Biochemist: What is the target, and where does the binder sit on it?

Structural biologist: It is a DUF4878 domain-containing protein from an unclassified Chryseobacterium. The site spans a helical surface, nearby loops and the end of the chain. All the structures and outcomes here are computed from models of the interface, not measured.

Biochemist: The target sequence is: MSCQKKENNSNNEPLIAVIKLNSAEEIKNFKEALNYLDVDKVYSKYSKPLGITPEEYWKELVNTSYQFSRDKKFTNVFKYYDYNIITEKKDENECLINFIPYKNGLKSVTYTLNFKDGKWKIINIDYMP

The starting design, a 94-residue minibinder, is: SEYNRLYHQLMQGSSALKLLRKKRKKNKKDKKLVKKIDAQMKSIAANLRKAVKKMFKILRKLGLEGSEDWDFVISFSAQLEAQDAADKAEQAKS

A model of the two together, with the target as the first chain:
């Protein structure tokens, strides 16, 4: 039996990258999170006008989001079972993952991922898909 | 949804204000940069106030006064105003 490597885009690998990014952010393991995030592509549009690096912006956004969650019992913890998760593979190297809530739709999000150098990384996050 | 967009605008704007306060502190001697940072902070705070206002309007329309979302927006607004007052006090020290 040939051992077929899954390095070239199994159906679950893009979703796994999203899950691992969110898990790493939750515990503020930013080094681990960078394995799954192209921080420059996602955050440069917000950081450049401020003269702040994309990485600095990203870390502060994560910290702020979890600060409000903890202090006010208002959670940003992503509960995957609350969502209809739809994967749209655009080509071998590009994938969209849509998180569509089963209820009301107040918290939908779409992740765009690119496959490069043997791994999937998030290159865009859209909270108004 | 518009509420979700506004919620994330609050997170982005709060983060931007925190970063600009840090940058201001590191660059206190550069008066041109400090003036630019102060203008950016004022603009961001104004936009956040507008977002807060829209969020209250949406929650009232949905009958969600007193909800967890309502309490969050009240708390965010109170923090925004307290931080803005602290920023103005720091700006007056120059």
């Amino acid at each position: 039996m040939s051992c077929q490597k899954k390095e070239n885009n199994s159906n679950n690998e893009p979703l796994i990258a999203v899950i691992k990014l969110n898990s790493a952010e939750e515990i503020k393991n930013f080094k681990e999170a960078l394995n799954y995030l192209d921080v420059d592509k996602v955050y440069s549009k917000y950081s450049k006008p401020l003269g702040i690096t994309p990485e600095e912006y990203w870390k502060e956004l994560v910290n702020t989001s979890y600060q409000f969650s903890r202090d006010k019992k208002f959670t940003n913890v992503f509960k995957y079972y609350d969502y209809n998760i739809i994967t749209e593979k655009k080509d071998e190297n590009e994938c969209l993952i849509n998180f569509i809530p089963y209820k009301n739709g107040l918290k939908s999000v779409t992740y765009t991922l690119n496959f490069k150098d043997g791994k999937w990384k998030i290159i865009n996050i859209d909270y108004m898909p | 949804s518009e509420y979700n967009r506004l919620y994330h605008q609050l997170m982005q704007g709060s983060s931007a204000l925190k970063l600009l306060r840090k940058k201001r502190k590191k660059n206190k001697k550069d008066k041109k940069l400090v003036k630019k940072i102060d203008a950016q902070m004022k603009s961001i705070a104004a936009n956040l106030r507008k977002a807060v206002k829209k969020m209250f309007k949406i929650l009232r329309k949905l009958g969600l006064e007193g909800s967890e979302d309502w309490d969050f927006v009240i708390s965010f607004s109170a923090q925004l105003e307290a931080q803005d007052a602290a920023d103005k006090a720091e700006q007056a020290k120059s």

Each mutant is compared with the parent sequence, meaning the best design so far. Does S1D/D69S push the binder's affinity up or down?

Structural biologist: Far down, in the prediction. Binder residue 1 trades a glancing contact with target M128 for one with S108, and residue 69 in helix 3 stops brushing target F74. Binder Y7 also leaves F74, and N4 loses its hydrogen bond to the target's Y127 backbone. A new salt bridge from binder E68 to target R70 apparently cannot compensate. Neither swap can be blamed alone.

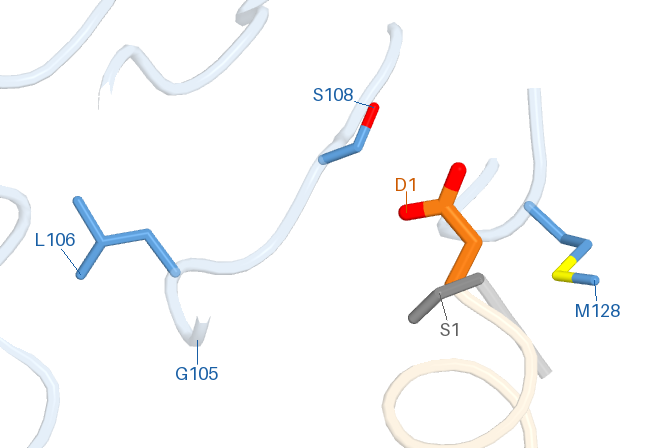
S1D is shown with the old side chain gray, the new one orange, and target G105, L106, S108 and M128 blue. The close-ups each come from a single predicted structure, whose polar contacts are dashed; a bond that most other predictions lack is treated as absent in the text.

Biochemist: Tighter or looser binding after S15A/S75D?

Structural biologist: Tighter, as modelled, so this becomes the parent sequence. In helix 1, A15 still rests against target E60 and L61 but gives up serine's hydrogen bond to target T64. Position 75 in helix 3 has no steady target contact either way. Alanine favors helices and may suit the nonpolar L61, though the swaps' contributions cannot be separated.

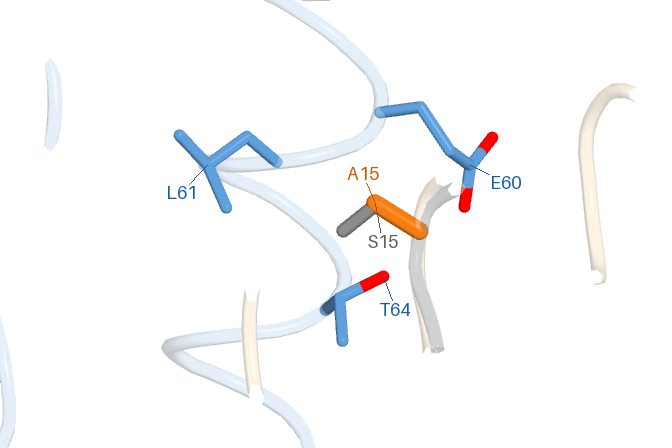
S15A is shown with target E60, L61 and T64.

Biochemist: What is the expected effect of A16Y/F76D?

Structural biologist: It is expected to diminish binding greatly. In the parent sequence, A16 lies against target L50 and F76 against target F68. The mutant cannot be placed reliably, so its contacts are unknown. Tyrosine may crowd a small space, or aspartate may put a charge against a nonpolar ring.

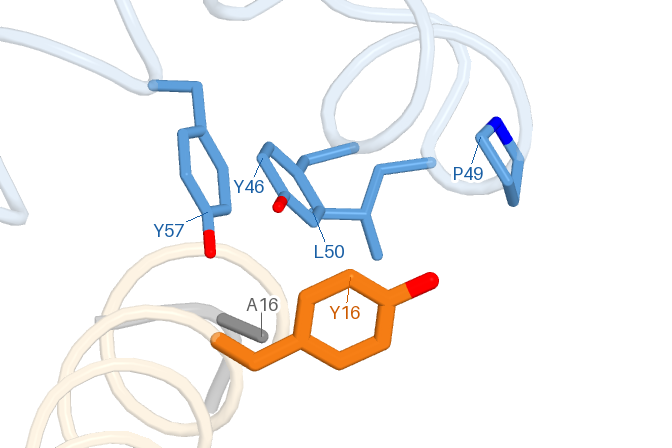
A16Y is shown with target Y46, P49, L50 and Y57.

Biochemist: Does S14W/Q79N move affinity up or down?

Structural biologist: Neither direction, the models suggest. Binder S14 only grazes target T64 and F68, whereas tryptophan settles against both and hydrogen-bonds to target Q67. Meanwhile, shortening binder Q79 removes its own bond to Q67, and a few contacts along helix 1 disappear. Gains and losses may cancel, and the parent sequence stays.

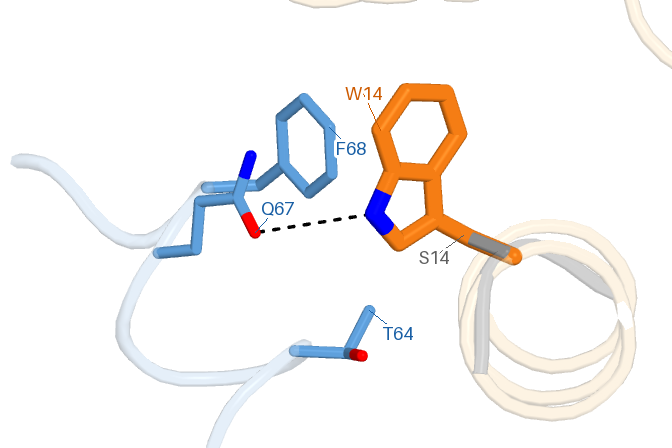
S14W is shown with target T64, Q67 and F68.

Biochemist: Is binding tighter or looser with Y7Q/E68Q?

Structural biologist: Neither, really, by prediction. Binder position 7 replaces ring packing against target K107 with a hydrogen bond to it, plausibly an even trade. Binder position 68, in helix 3, leaves target K73 and just brushes R70. Neither swap is kept.

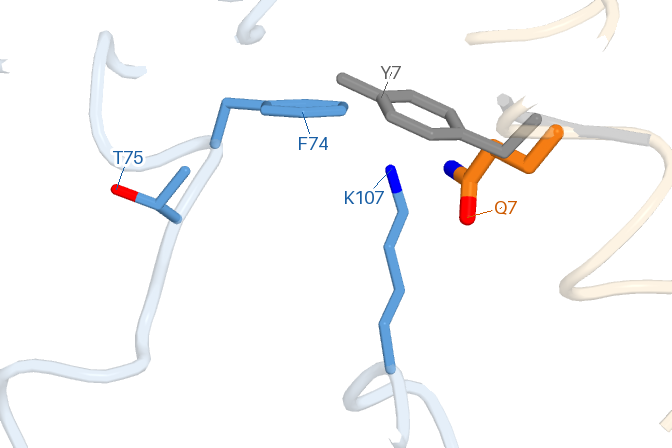
Y7Q is shown with target F74, T75 and K107.

Biochemist: What should I expect from K23H/E68K?

Structural biologist: Diminished binding is predicted. Binder K23, in helix 1, hydrogen-bonds to the backbone of target L50, while the shorter histidine leans on target I52 instead. Binder residue 68 loses target K73 again. Since the previous mutant tolerates that loss, I suspect the missing hydrogen bond or the new positive charge near the target's K73 and R70.

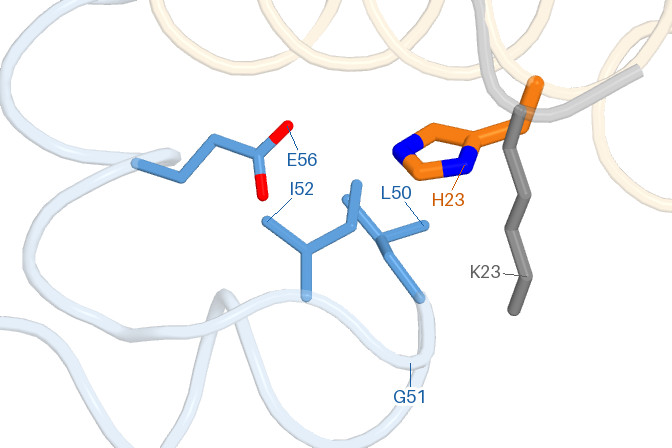
K23H is shown with target L50, G51, I52 and E56.

Biochemist: Would L20W/K22H send affinity up or down?

Structural biologist: Down, as computed. Both swaps are in helix 1. W20 meets target L50 just as leucine does, but H22 loses lysine's salt bridge to target E60. Histidine is shorter and mostly uncharged, which could explain the drop. The bulky tryptophan may contribute too, and binder Q40 also loses its hydrogen bond to the target's P49 backbone.

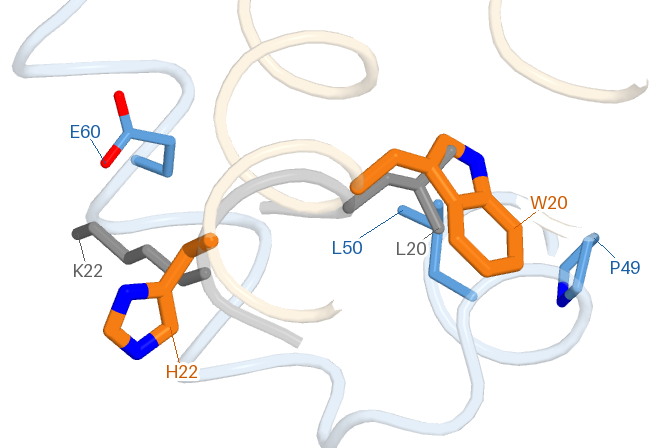
L20W/K22H is shown with target P49, L50 and E60.

Biochemist: Tighter or looser after E2Y/F72Y?

Structural biologist: Much looser, in the prediction. Binder residue 2 loses a faint contact with target M128. In helix 3, Y72 keeps phenylalanine's contact with target F68 and adds F74. These contacts don't explain so large a drop. Burying a hydroxyl among nonpolar rings can be costly, but that is conjecture.

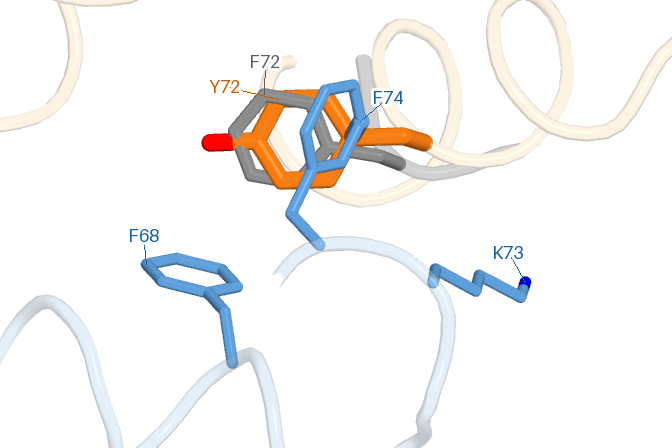
F72Y is shown with target F68, K73 and F74.

Biochemist: How is Q12I/F76L expected to affect binding?

Structural biologist: It is expected to diminish it. In helix 1, I12 retains contact with target Y46, and its backbone gains a hydrogen bond to target Y57. Binder L76 still meets target F68, while binder M11 loses target S65. The contacts give no clear cause, although isoleucine, branched near the backbone, suits helices less well than glutamine.

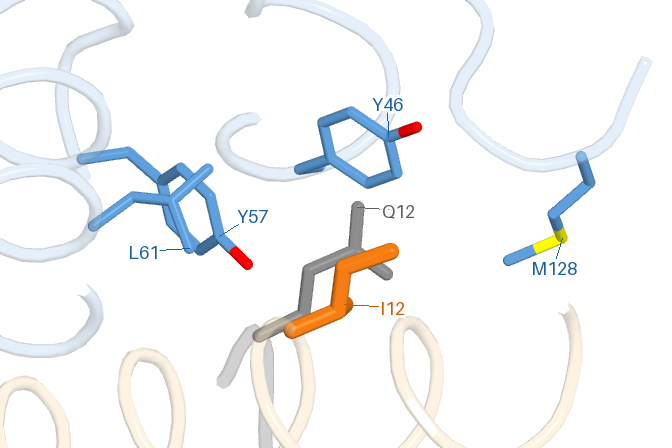
Q12I is shown with target Y46, Y57, L61 and M128.

Biochemist: Does affinity go up or down with N4G/F76W?

Structural biologist: Neither way, it seems from the models. Glycine gives up binder N4's hydrogen bonds to the backbone of target S108 and Y127. W76 shifts from target F68 to T64, and binder M11 loses both. New contacts, including binder Y3 with target K107 and binder F72 with target F74, may make up the difference. The parent sequence stands.

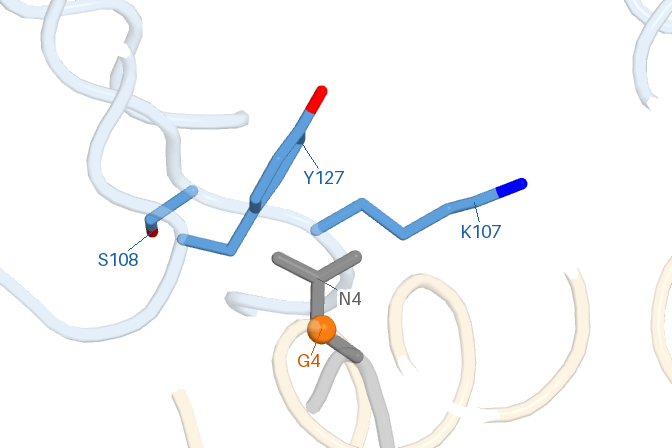
N4G is shown with target K107, S108 and Y127.

Biochemist: And E68D/F76V, tighter or looser?

Structural biologist: Predicted binding is about the same, so neither swap carries forward. Binder residue 68 leaves target K73 and only skims D71, while V76 still reaches target F68. Binder K18 loses its salt bridge to target E60, but binder S14 gains contact with F68. In this combination, at least, position 76 manages without a ring.

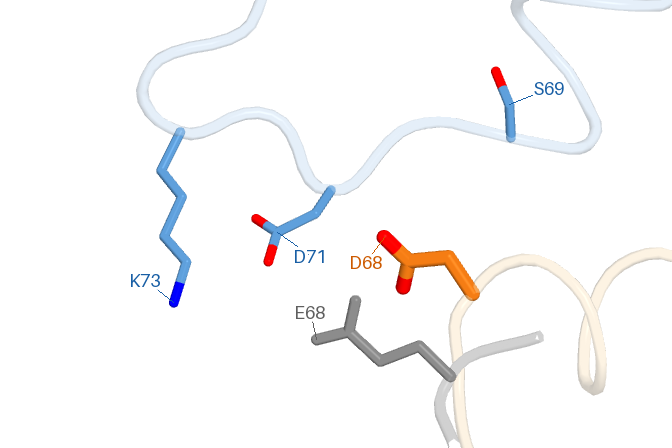
E68D is shown with target S69, D71 and K73.

Biochemist: What is the expected effect of M11Q/F76L?

Structural biologist: Weaker binding is expected. Binder M11 lies across target T64, S65 and F68. Glutamine loses T64, and binder K18 loses its hydrogen bond there too, while L76 keeps target F68. A polar amide may suit this patch less well than methionine. However, both mutants carrying F76L fare worse, so leucine's shape could also be responsible.

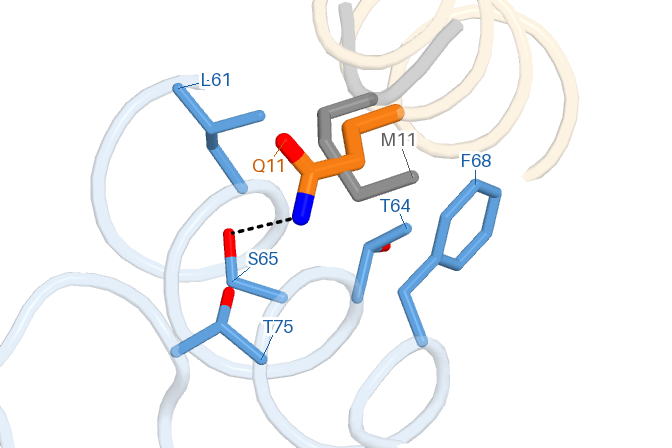
M11Q is shown with target L61, T64, S65, F68 and T75.

Biochemist: Does R5K/Q12L push affinity up or down?

Structural biologist: Neither, as computed. Binder K5 lies against target M128, as arginine does. L12 keeps target Y46, adds Y57 and L61, and makes a backbone hydrogen bond to Y57. Leucine seems to fit this nonpolar patch, yet the extra contacts bring no net gain, and the parent sequence is unchanged.

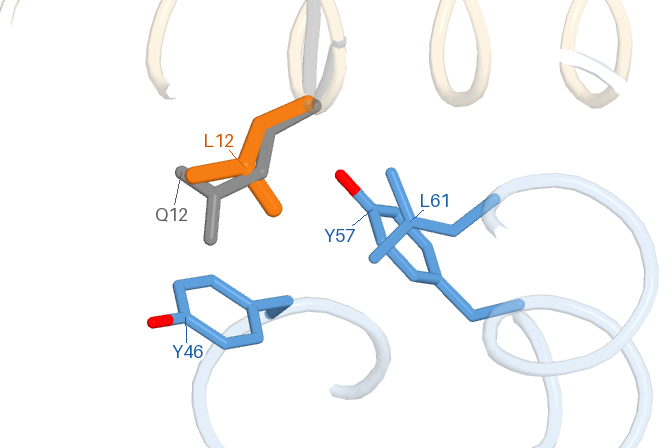
Q12L is shown with target Y46, Y57 and L61.

Biochemist: Tighter or looser binding after L20I/D69Q?

Structural biologist: Neither, really, in the models, and the swaps are not kept. Binder I20 preserves leucine's nonpolar contact with target L50, and position 69 goes from no steady contact to grazing target F74. Binder N4 loses its hydrogen bond to the target's Y127 backbone, which suggests that bond is dispensable.

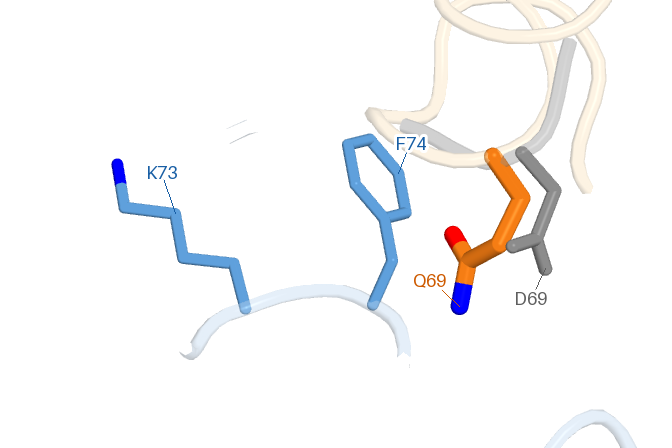
D69Q is shown with target K73 and F74.

Biochemist: What should N4A/H8Q do to binding?

Structural biologist: It is expected to enhance binding, and this mutant becomes the parent sequence. Binder A4 stays against target K107 and Y127, trading asparagine's hydrogen bonds for a backbone-to-backbone bond with target L106. Q8 keeps histidine's contact with target Y127 and adds a hydrogen bond to it.

The backbone of binder S1 now bonds to target S108 and Y127, and binder E2 settles against target M128. Together the swaps may seat the binder's N-terminus more closely, outweighing the loss of binder M11's contact with target T64 and binder K18's salt bridge.

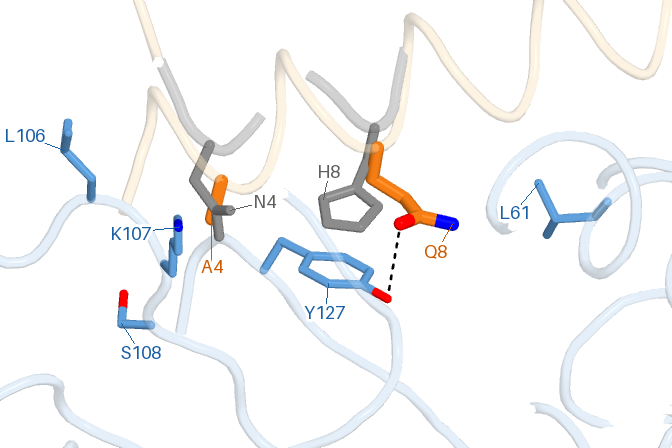
N4A/H8Q is shown with target L61, L106, K107, S108 and Y127.

Biochemist: Is affinity up or down with S1Y/D75E?

Structural biologist: Sharply down, by prediction. Binder S1 hydrogen-bonds to target G105, L106, S108 and Y127, whereas tyrosine merely brushes S108 and M128. Binder E2 loses target M128, Y3 loses target L106, and A4's backbone bond disappears. Position 75 has no steady contact before or after, so the likelier cause is the large ring dislodging the N-terminus.

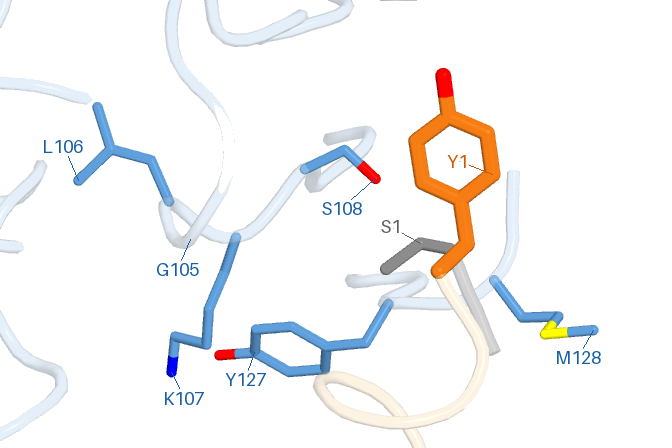
S1Y is shown with target G105, L106, K107, S108, Y127 and M128.

Biochemist: Which design comes out best overall?

Structural biologist: The one carrying N4A/H8Q/S15A/S75D. It is predicted to bind better than the start, and its interface is modelled with confidence. Its sequence is: SEYARLYQQLMQGSAALKLLRKKRKKNKKDKKLVKKIDAQMKSIAANLRKAVKKMFKILRKLGLEGSEDWDFVIDFSAQLEAQDAADKAEQAKS

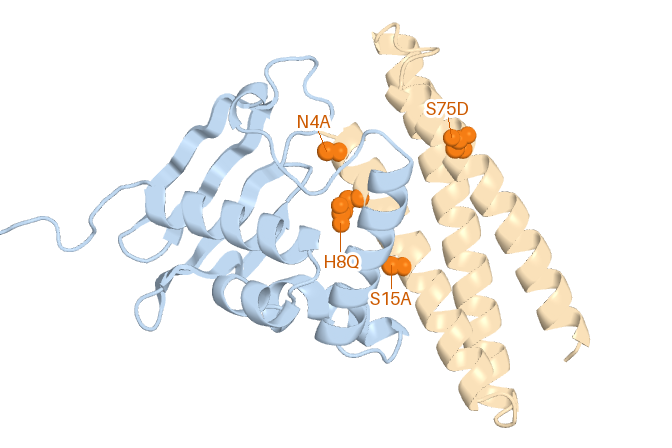
The final complex is shown with the target pale blue, the binder pale orange and the side chains of N4A/H8Q/S15A/S75D as orange spheres.

Biochemist: So what does this target want from a binder?

Structural biologist: The predictions favor an N-terminus tucked against the target's G105 to S108 loop and Y127, with a small serine at binder position 1, alanine at 4 and a hydrogen-bonding glutamine at 8. Along the target's helical surface, they favor nonpolar side chains: binder M11 against target F68, a small A15 against L61, L19 against I52 and Y57, and leucine or isoleucine at 20 against L50.

Long, positive side chains supply the polar links, with binder K18 reaching target T64 and Q67, K22 pairing with target E60, and K23 bonding to the target's L50 backbone. From helix 3, binder F72 and F76 cover the target's aromatic patch at F68 and F74, although mutants with valine or tryptophan at 76 hold level.

Because the swaps come in pairs, the warnings are tentative. The predictions disfavor mutants with bulk or negative charge at binder position 1, histidine at 22 or 23, tyrosine at 16 or 72, glutamine at 11, or aspartate or leucine at 76.